# Designing a minibinder for a family 1 glycosyl transferase

The target is a family 1 glycosyl transferase, possibly just one domain of it.

Target sequence: MRVAIVHDWLVTDAGAEKVLKALLDIYRDADIFSLVDFLSKKDRETVLDGRFAKTSFIQKLPFAKKHFRSYFFLFPTAIESFDLSKYDLIISSSWAVAKGVKKHKNQLHISYCYTPIRYAWDLYDEYTASLPQPKKLFVQTALEYIRKWDIKTLHRVDHFIADSIFVQERIKRTYNRDSTVIYPPVDTQNFTYTPNKEDFYLTASRLVPYKKTKLIVEAFNEMPDKKLMVIGSGENLKTIKAIAKTNVTVLGYQEKNVLTHNMQRAKAFVYAAVEDFGIVPIEAMSCGTPVIALSKGGTAETVIEGKNGIHFHKQTKEEIMEAVARFEKQTFDLASISEDAKSYNTKRFQEEIQEFIKSFEV

Starting binder: MSKEEIEEIKEEAVEFLKEVLESGSSDEEDLLHAMNFAFIVLLLAKFTGEIDEEFVKKLKELLRKVGEKNPKFRDYVELMLDIFDR

Here is the predicted structure of the unmutated complex.
């Protein structure tokens, strides 16, 4: 069976690239297609085992390495330029246009979907409202084209896989399509259980606005008897350091071994973002650490109130403070949290993918 | 799209190209904006059939003139037009 895997673009080793790596470990002889491939040498070894993707004409456009996203209006044309006619199975790894590849009737196309294109659908009004003319008109025109193309090409996907129930609902709402949920792979074997918890809370992420780390710090500033450790870097790091009171320790970027050590010893892990899935809360659970998280997005599905963590329902400091108070009045079976989290491992992901695809073999 | 929206994007595409053609020294951002907007209008014309062929010919001609005036973008313009004609 000849397999093509189509990934929107290759620029860094992030969550989608971990899915891609897990797929390539199943389909080791698959050809890899992507709009562009600008992976560093290190990330190329990790994600592609040193290989290079087959790329589109966007790869060679002026300023593409730094600014390929400015050519987003060409993404439909570029993804359609791939000649996939020789393949029996096409797997698209898609958050933008990869699912819109051309295919023949006798080919099976399965799309692992992280989201419908957010700037064309869910975030259109917010993104375009702040743009000055004439850029606003250009972006609106291009996104109108992309939305129409996105809908017109949906028939090219035989089956959608959603990376969470949250995304499954978004696929149904945006595309009126059913999908099968297969959670992403989590590297649970490297986040080992420890029973010895220390008297501090942990949050860890990139420090960017949508992660809401500032909100978590503001909540703990109001709880001076509770210690919070913050790990991560990003545009909000300086602001977070400036507002943090004496009970909040902001460590900045830390290597994976330091992050793992603190996940293992934290009393609880606090997470306030709306995520499609949220791998980091699962890593904390693998360490046997309960999670205090928002009841929207992936953490609504993975945190079970009273069993492996506590929910809060709005992104406010008051809701976070109330959730911490409820957490401290409960006990958790930490070993069970760790054991249950193993169900998200990479092997489970790979087995579920293979079983799903095998169901279409005749 | 409404007729009004179609006429607006047609007018803006022509105006952006004319502006860079009439300028003695357009910066790279302005050149890319004008060329890219013209190309998205060409793609909409092809995809929807809602923009007349005579306008498409006019827009392609203006786009080629921009490429001729700005040699470092000539290959980019020819690539865009080749993509459109596929």
């Amino acid at each position: 069976m000849r397999v093509a895997i189509v990934h929107d673009w290759l620029v860094t080793d992030a969550g989608a690239e971990k899915v891609l790596k897990a797929l390539l470990d199943i389909y080791r002889d698959a050809d890899i297609f992507s709009l562009v491939d600008f992976l560093s040498k290190k990330d190329r070894e990790t994600v592609l085992d040193g290989r290079f993707a087959k790329t589109s004409f966007i790869q060679k456009l002026p300023f593409a390495k730094k600014h390929f996203r400015s050519y987003f209006f060409l993404f439909p044309t570029a993804i359609e330029s791939f000649d996939l006619s020789k393949y029996d199975l096409i797997i698209s790894s898609s958050w933008a246009v990869a699912k819109g590849v051309k295919k023949h009737k006798n080919q099976l196309h399965i799309s692992y979907c992280y989201t419908p294109i957010r700037y064309a659908w869910d975030l259109y009004d917010e993104y375009t409202a702040s743009l000055p003319q004439p850029k606003k008109l250009f972006v609106q025109t291009a996104l109108e084209y992309i939305r129409k193309w996105d809908i017109k090409t949906l028939h090219r996907v035989d089956h959608f896989i959603a990376d969470s129930i949250f995304v499954q609902e978004r696929i149904k709402r945006t595309y009126n399509r059913d999908s099968t949920v297969i959670y992403p792979p989590v590297d649970t074997q490297n986040f080992t259980y420890t029973p010895n918890k220390e008297d501090f809370y942990l949050t860890a992420s990139r420090l960017v606005p949508y992660k809401k780390t500032k909100l978590i710090v503001e909540a703990f500033n109001e709880m001076p008897d509770k210690k919070l450790m913050v790990i991560g870097s990003g545009e909000n790091l300086k602001t977070i350091k400036a507002i943090a009171k004496t009970n909040v320790t902001v460590l900045g970027y830390q290597e994976k071994n330091v992050l793992t050590h603190n996940m293992q010893r934290a009393k609880a892990f606090v997470y306030a973002a709306v995520e499609d899935f949220g791998i980091v809360p699962i890593e904390a659970m693998s360490c046997g650490t309960p999670v205090i998280a928002l009841s929207k997005g992936g953490t609504a599905e993975t945190v079970i109130e009273g069993k492996n963590g506590i929910h809060f329902h709005k992104q406010t400091k008051e809701e976070i403070m109330e959730a911490v108070a409820r957490f401290e009045k409960q006990t958790f079976d930490l070993a069970s949290i760790s054991e249950d989290a193993k169900s998200y491992n990479t092997k489970r992901f790979q087995e579920e993918i293979q079983e799903f695809i095998k169901s279409f073999e005749v | 799209m409404s007729k009004e929206e179609i006429e607006e994007i047609k007018e803006e595409a022509v105006e952006f190209l004319k502006e860079v053609l009439e300028s003695g020294s357009s910066d790279e951002e302005d050149l890319l904006h004008a060329m890219n907007f013209a190309f998205i209008v060409l793609l909409l014309a092809k995809f929807t059939g809602e923009i007349d062929e005579e306008f498409v010919k006019k827009l392609k001609e203006l786009l080629r003139k921009v490429g001729e005036k700005n040699p470092k973008f000539r290959d980019y313009v020819e690539l865009m037009l080749d993509i459109f004609d596929r």

All structures here are computed, and every change in binding is a prediction rather than a measurement.

## The binder's first and second helices

What happens when Glu8, in the binder's first helix, is changed to Leu?

Predicted binding stays about the same. Neither version settles into a reliable position on the target, so there are no contacts to compare. The starting design remains the reference, the best design so far.

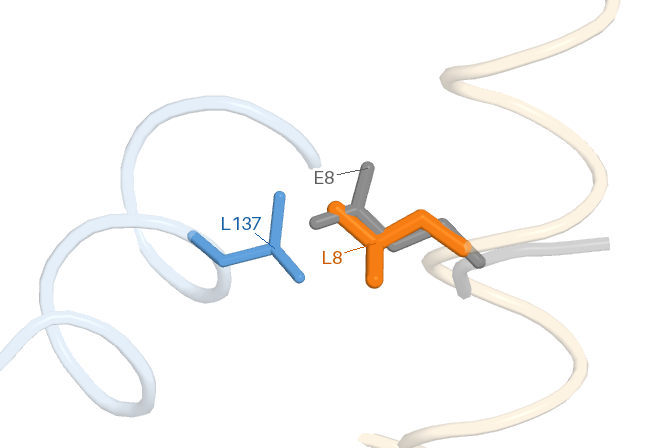
Glu8 to Leu beside target Leu137, with the old side chain gray, the new one orange and the target blue. The close-ups each come from a single predicted structure, whose polar contacts are dashed; the text follows the consensus of the predictions, so the two can differ.

How does a candidate fare with Phe47 to Gln in the second helix and Ile83 to Gln in the fourth?

It is predicted to bind far more tightly and becomes the reference. A defined complex now appears. Gln47 forms a hydrogen bond to the backbone of target Tyr145 and lies against Tyr145 and Lys148, while Gln83 rests on target Phe57. An amide can make a bond that a phenyl ring cannot, which may help fix the binder in place, but neither substitution is tested alone.

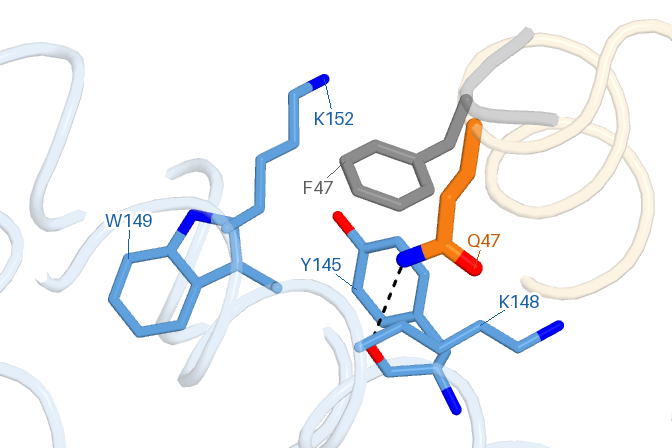
Phe47 to Gln, with target Tyr145, Lys148, Trp149 and Lys152.

What does Leu43 to Val, in the second helix, do?

This substitution is computed to be strongly unfavorable, and it is dropped. Leu43 sits against target Phe73 and Tyr145, whereas with Val the binder has no dependable placement. Val is also hydrophobic, but it is shorter and probably cannot reach those rings.

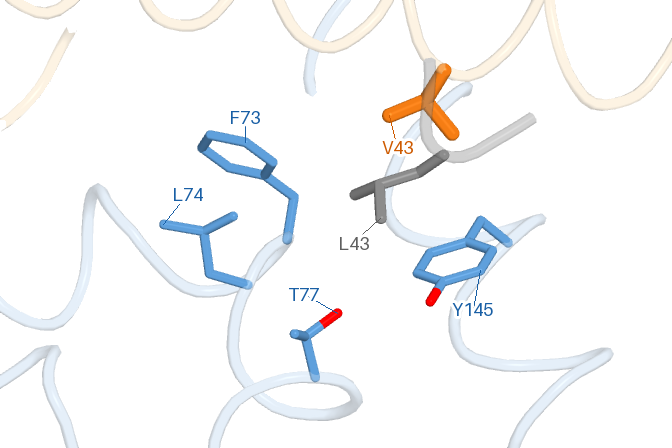
Leu43 to Val, with target Phe73, Leu74, Thr77 and Tyr145.

Suppose Leu32 to Met and Leu44 to Tyr, both in the second helix, accompany Arg74 to Lys in the fourth. What follows?

The candidate comes out ahead in the prediction, and all three are kept. Position 32 moves from target Phe63 to Tyr71. Leu44 lay on target Thr141, while Tyr44 only grazes Tyr145 and Lys148. Neither residue at binder position 74 holds a lasting contact.

Elsewhere, binder Phe37 trades target Pro134 for Leu137, and binder Glu28 and Leu43 leave target Phe63 and Phe73, respectively. These mixed shifts do not clearly explain the gain.

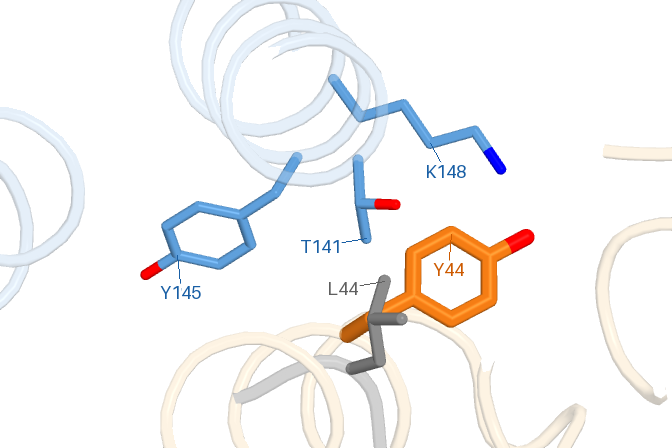
Leu44 to Tyr, with target Thr141, Tyr145 and Lys148.

Back in the first helix, what is the effect of Glu8 to Trp?

The result is a much poorer predicted binder, so Glu8 stays. In the reference it leans on target Leu137, but with Trp no convincing complex forms. The bulky ring may not fit there. The earlier Leu says little about this, since that design had no settled placement to lose.

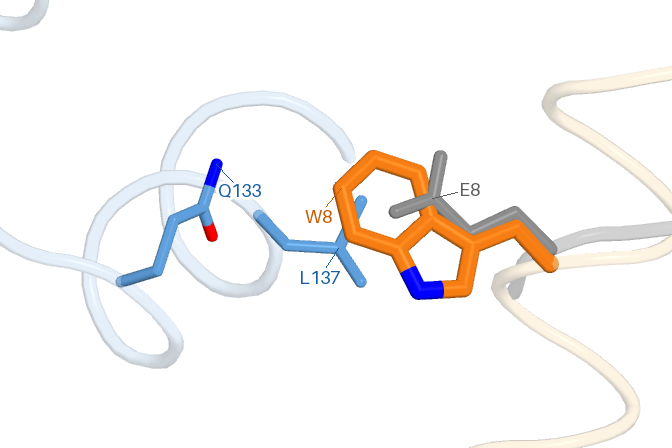
Glu8 to Trp, with target Gln133 and Leu137.

How about Ile9 to Lys in the first helix, together with Leu43 to Gln?

The pair is predicted to bind far more weakly and is set aside. Ile9 touches target Leu137 and Leu43 touches target Tyr145, but after the substitutions the binder's position is uncertain. Both put a polar or charged group where a hydrocarbon met a largely nonpolar partner, so either could be responsible.

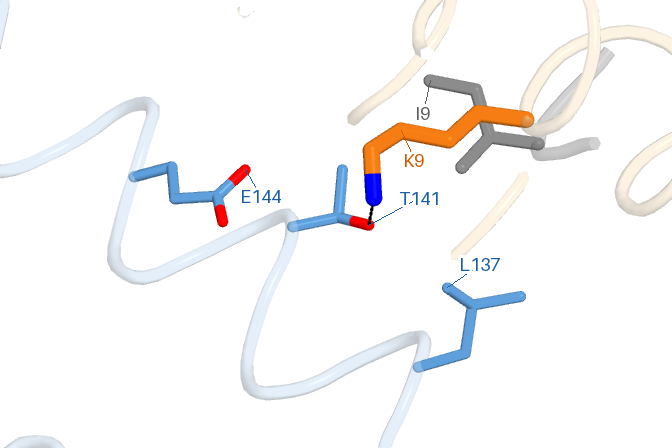
Ile9 to Lys, with target Leu137, Thr141 and Glu144.

And Leu43 to His on its own?

This candidate falls far behind in the prediction, leaving the reference unchanged. His43 meets target Tyr145 just as Leu does, so the contacts alone do not explain the loss. A rigid, polar ring may suit this aromatic neighborhood less well than an aliphatic chain.

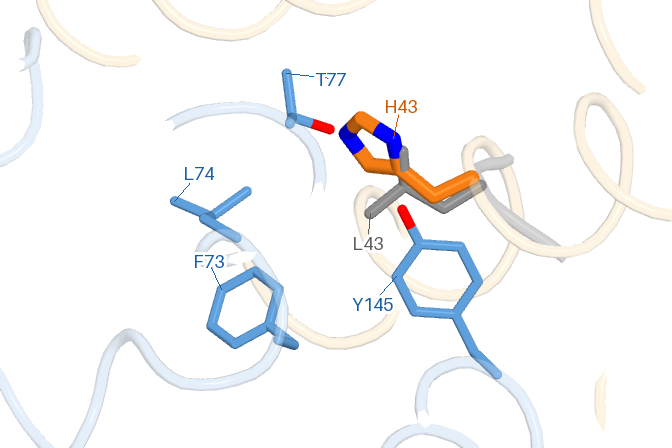
Leu43 to His, with target Phe73, Leu74, Thr77 and Tyr145.

## The fourth helix alongside the second

What comes of Met80 to Leu, in the fourth helix?

The substitution is computed to be favorable and is carried forward. Met80 touches target Phe57 and Leu74, while Leu80 keeps only Leu74. Binder Phe39 gains target Phe73 and Leu74, although binder Met32 loses target Tyr71 and binder Ile40 loses target Phe73. The more compact Leu may let Phe39 settle onto this hydrophobic patch.

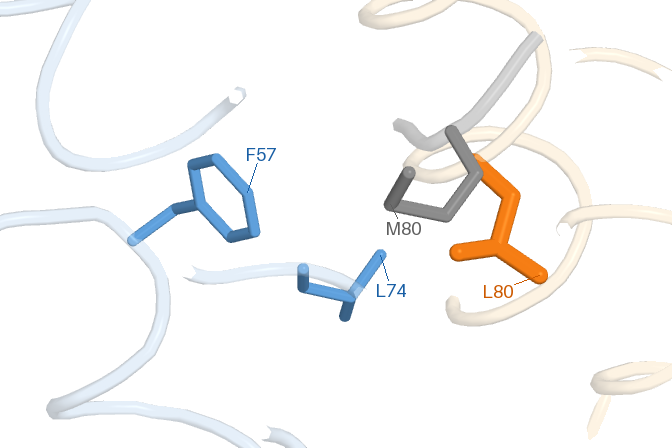
Met80 to Leu, with target Phe57 and Leu74.

How does the binder respond to Phe37 to Tyr and Phe39 to Ile in the second helix, plus Leu79 to Lys in the fourth?

It is predicted to bind much more weakly, and none of the three is kept. In the reference, Phe37 covers target Leu137 and Phe138, Phe39 covers Phe73 and Leu74, and Leu79 covers Phe57 and Leu61. The candidate has no well-defined complex. An added hydroxyl, a lost ring and a new charge could each disturb these nonpolar contacts, and their effects cannot be separated.

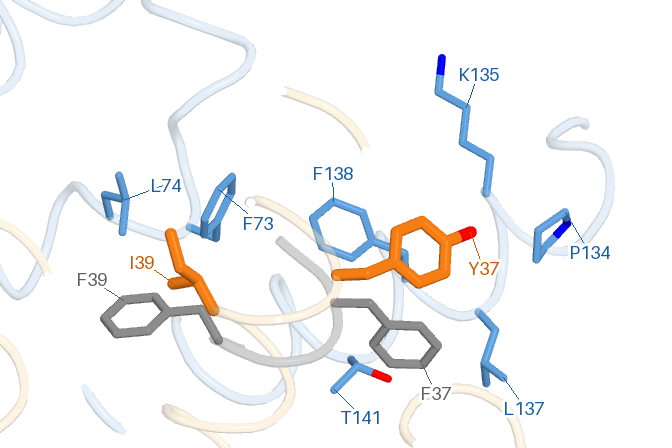
Phe37 to Tyr and Phe39 to Ile, with target Phe73, Leu74, Pro134, Lys135, Leu137, Phe138 and Thr141.

What if Ile40 to Thr, in the second helix, is paired with Tyr76 to Thr in the fourth?

The combination is computed to be highly unfavorable and is discarded. Ile40 nestles among target Phe138, Thr141, Ala142 and Tyr145, and Thr40 keeps all but Tyr145. Tyr76 spans target Leu61 and Tyr71, whereas Thr76 meets Pro62 instead.

Binder Phe39 also loses target Leu74, while binder Met32, Leu43 and Phe73 pick up target Phe63, Phe73 and Pro62, respectively. The smaller threonines probably fill the interface less well, despite these new contacts.

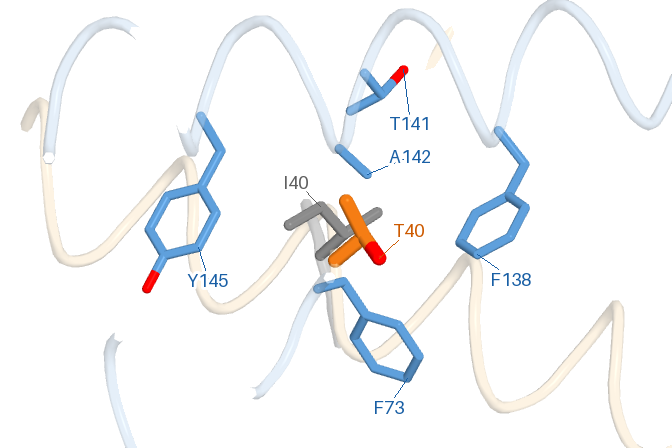
Ile40 to Thr, with target Phe73, Phe138, Thr141, Ala142 and Tyr145.

## Along the target helix bearing Tyr145

How does Leu43 to Met compare?

It gives a better predicted binder, which becomes the reference. Met43 retains the contact with target Tyr145, and binder Phe37 gains target Thr141. Taken with Val, Gln and His, this suggests that the position needs both reach and nonpolar character, with Met's flexibility perhaps improving the fit.

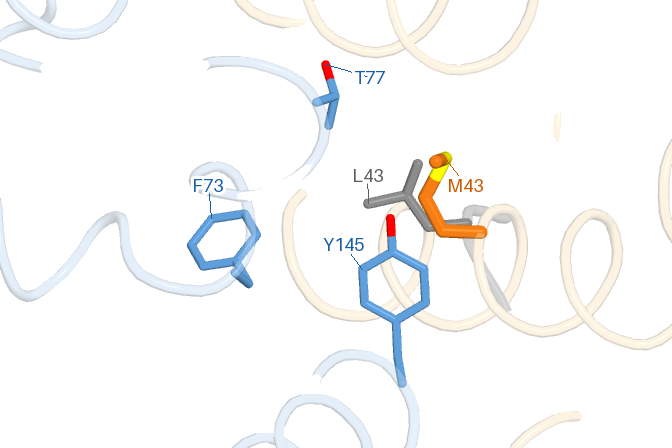
Leu43 to Met, with target Phe73, Thr77 and Tyr145.

What is the result of Asp30 to Asn with Thr48 to Val, both in the second helix?

The candidate is predicted to bind more tightly, and both are retained. Neither residue at position 30 stays in touch with the target. Thr48 only brushes target Lys148, whereas Val48 rests against it, plausibly along the hydrocarbon part of its side chain.

Binder Tyr44 now lies on target Thr141, Glu144 and Tyr145, while binder Phe16 and Phe37 lose target Pro134 and Thr141, respectively. Closer packing at this end of the helix may explain the gain, though removing the charge at position 30 could also contribute.

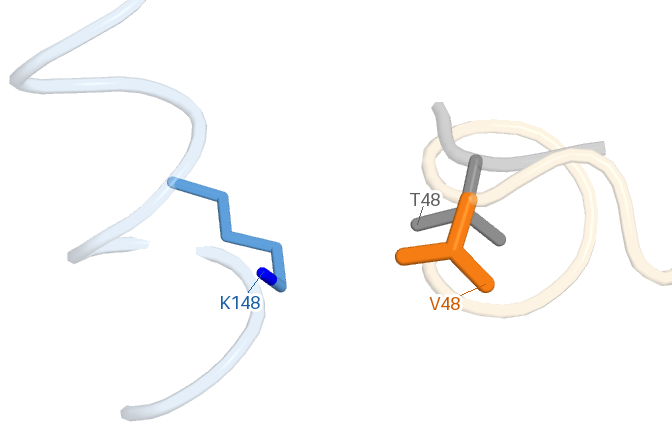
Thr48 to Val, with target Lys148.

What happens with Glu12 to Met in the first helix and His33 to Leu in the second?

The two designs are about level in the prediction, so the reference stands. Met12 touches target Leu137, as Glu12 does. His33 hydrogen-bonds to the backbone of target Pro134 and touches Phe138. Leu33 gives up that bond but lies against Pro134, Lys135 and Phe138, and binder Phe16 regains Pro134. The added packing may offset the lost bond.

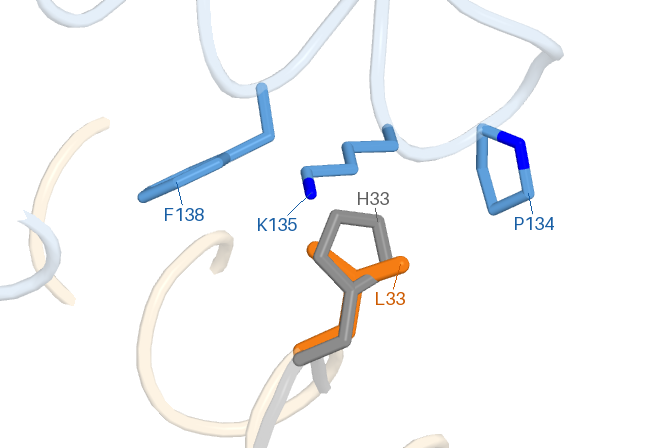
His33 to Leu, with target Pro134, Lys135 and Phe138.

## What the target wants

The best design is the reference that gained Asn30 and Val48. It has a well-defined modelled interface and is predicted to bind far more tightly than the start.

Final binder: MSKEEIEEIKEEAVEFLKEVLESGSSDEENLMHAMNFAFIVLMYAKQVGEIDEEFVKKLKELLRKVGEKNPKFKDYVELLLDQFDR

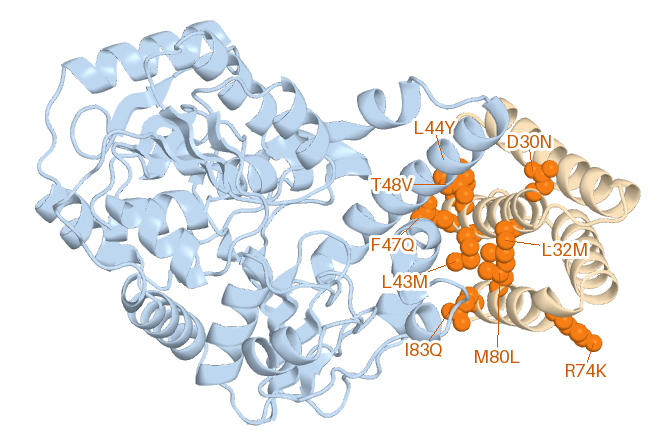
The final complex, with the target pale blue, the binder pale orange and side chains that differ from the start as orange spheres.

The predictions favor a largely hydrophobic face centered on the binder's second helix. Phe37 and Ile40 cover the target helix from Leu137 to Tyr145, with Ile9 also meeting Leu137. Phe39, Tyr76, Leu79 and Leu80 cover target Phe57, Leu61, Tyr71, Phe73 and Leu74. Position 43, against target Tyr145, does best with a long, flexible, nonpolar side chain. Tyr44 and Val48 extend the packing to target Lys148.

Polar residues fit where they have a backbone partner, as Gln47 does at target Tyr145 and His33 at Pro134, although Leu33 with Met12 does about as well. Gln83 lies against target Phe57 and Thr77.

The predictions argue against Trp at position 8 and Val or His at 43. They also discourage making the hydrophobic face smaller, more polar or charged, though most of that evidence comes from combined substitutions.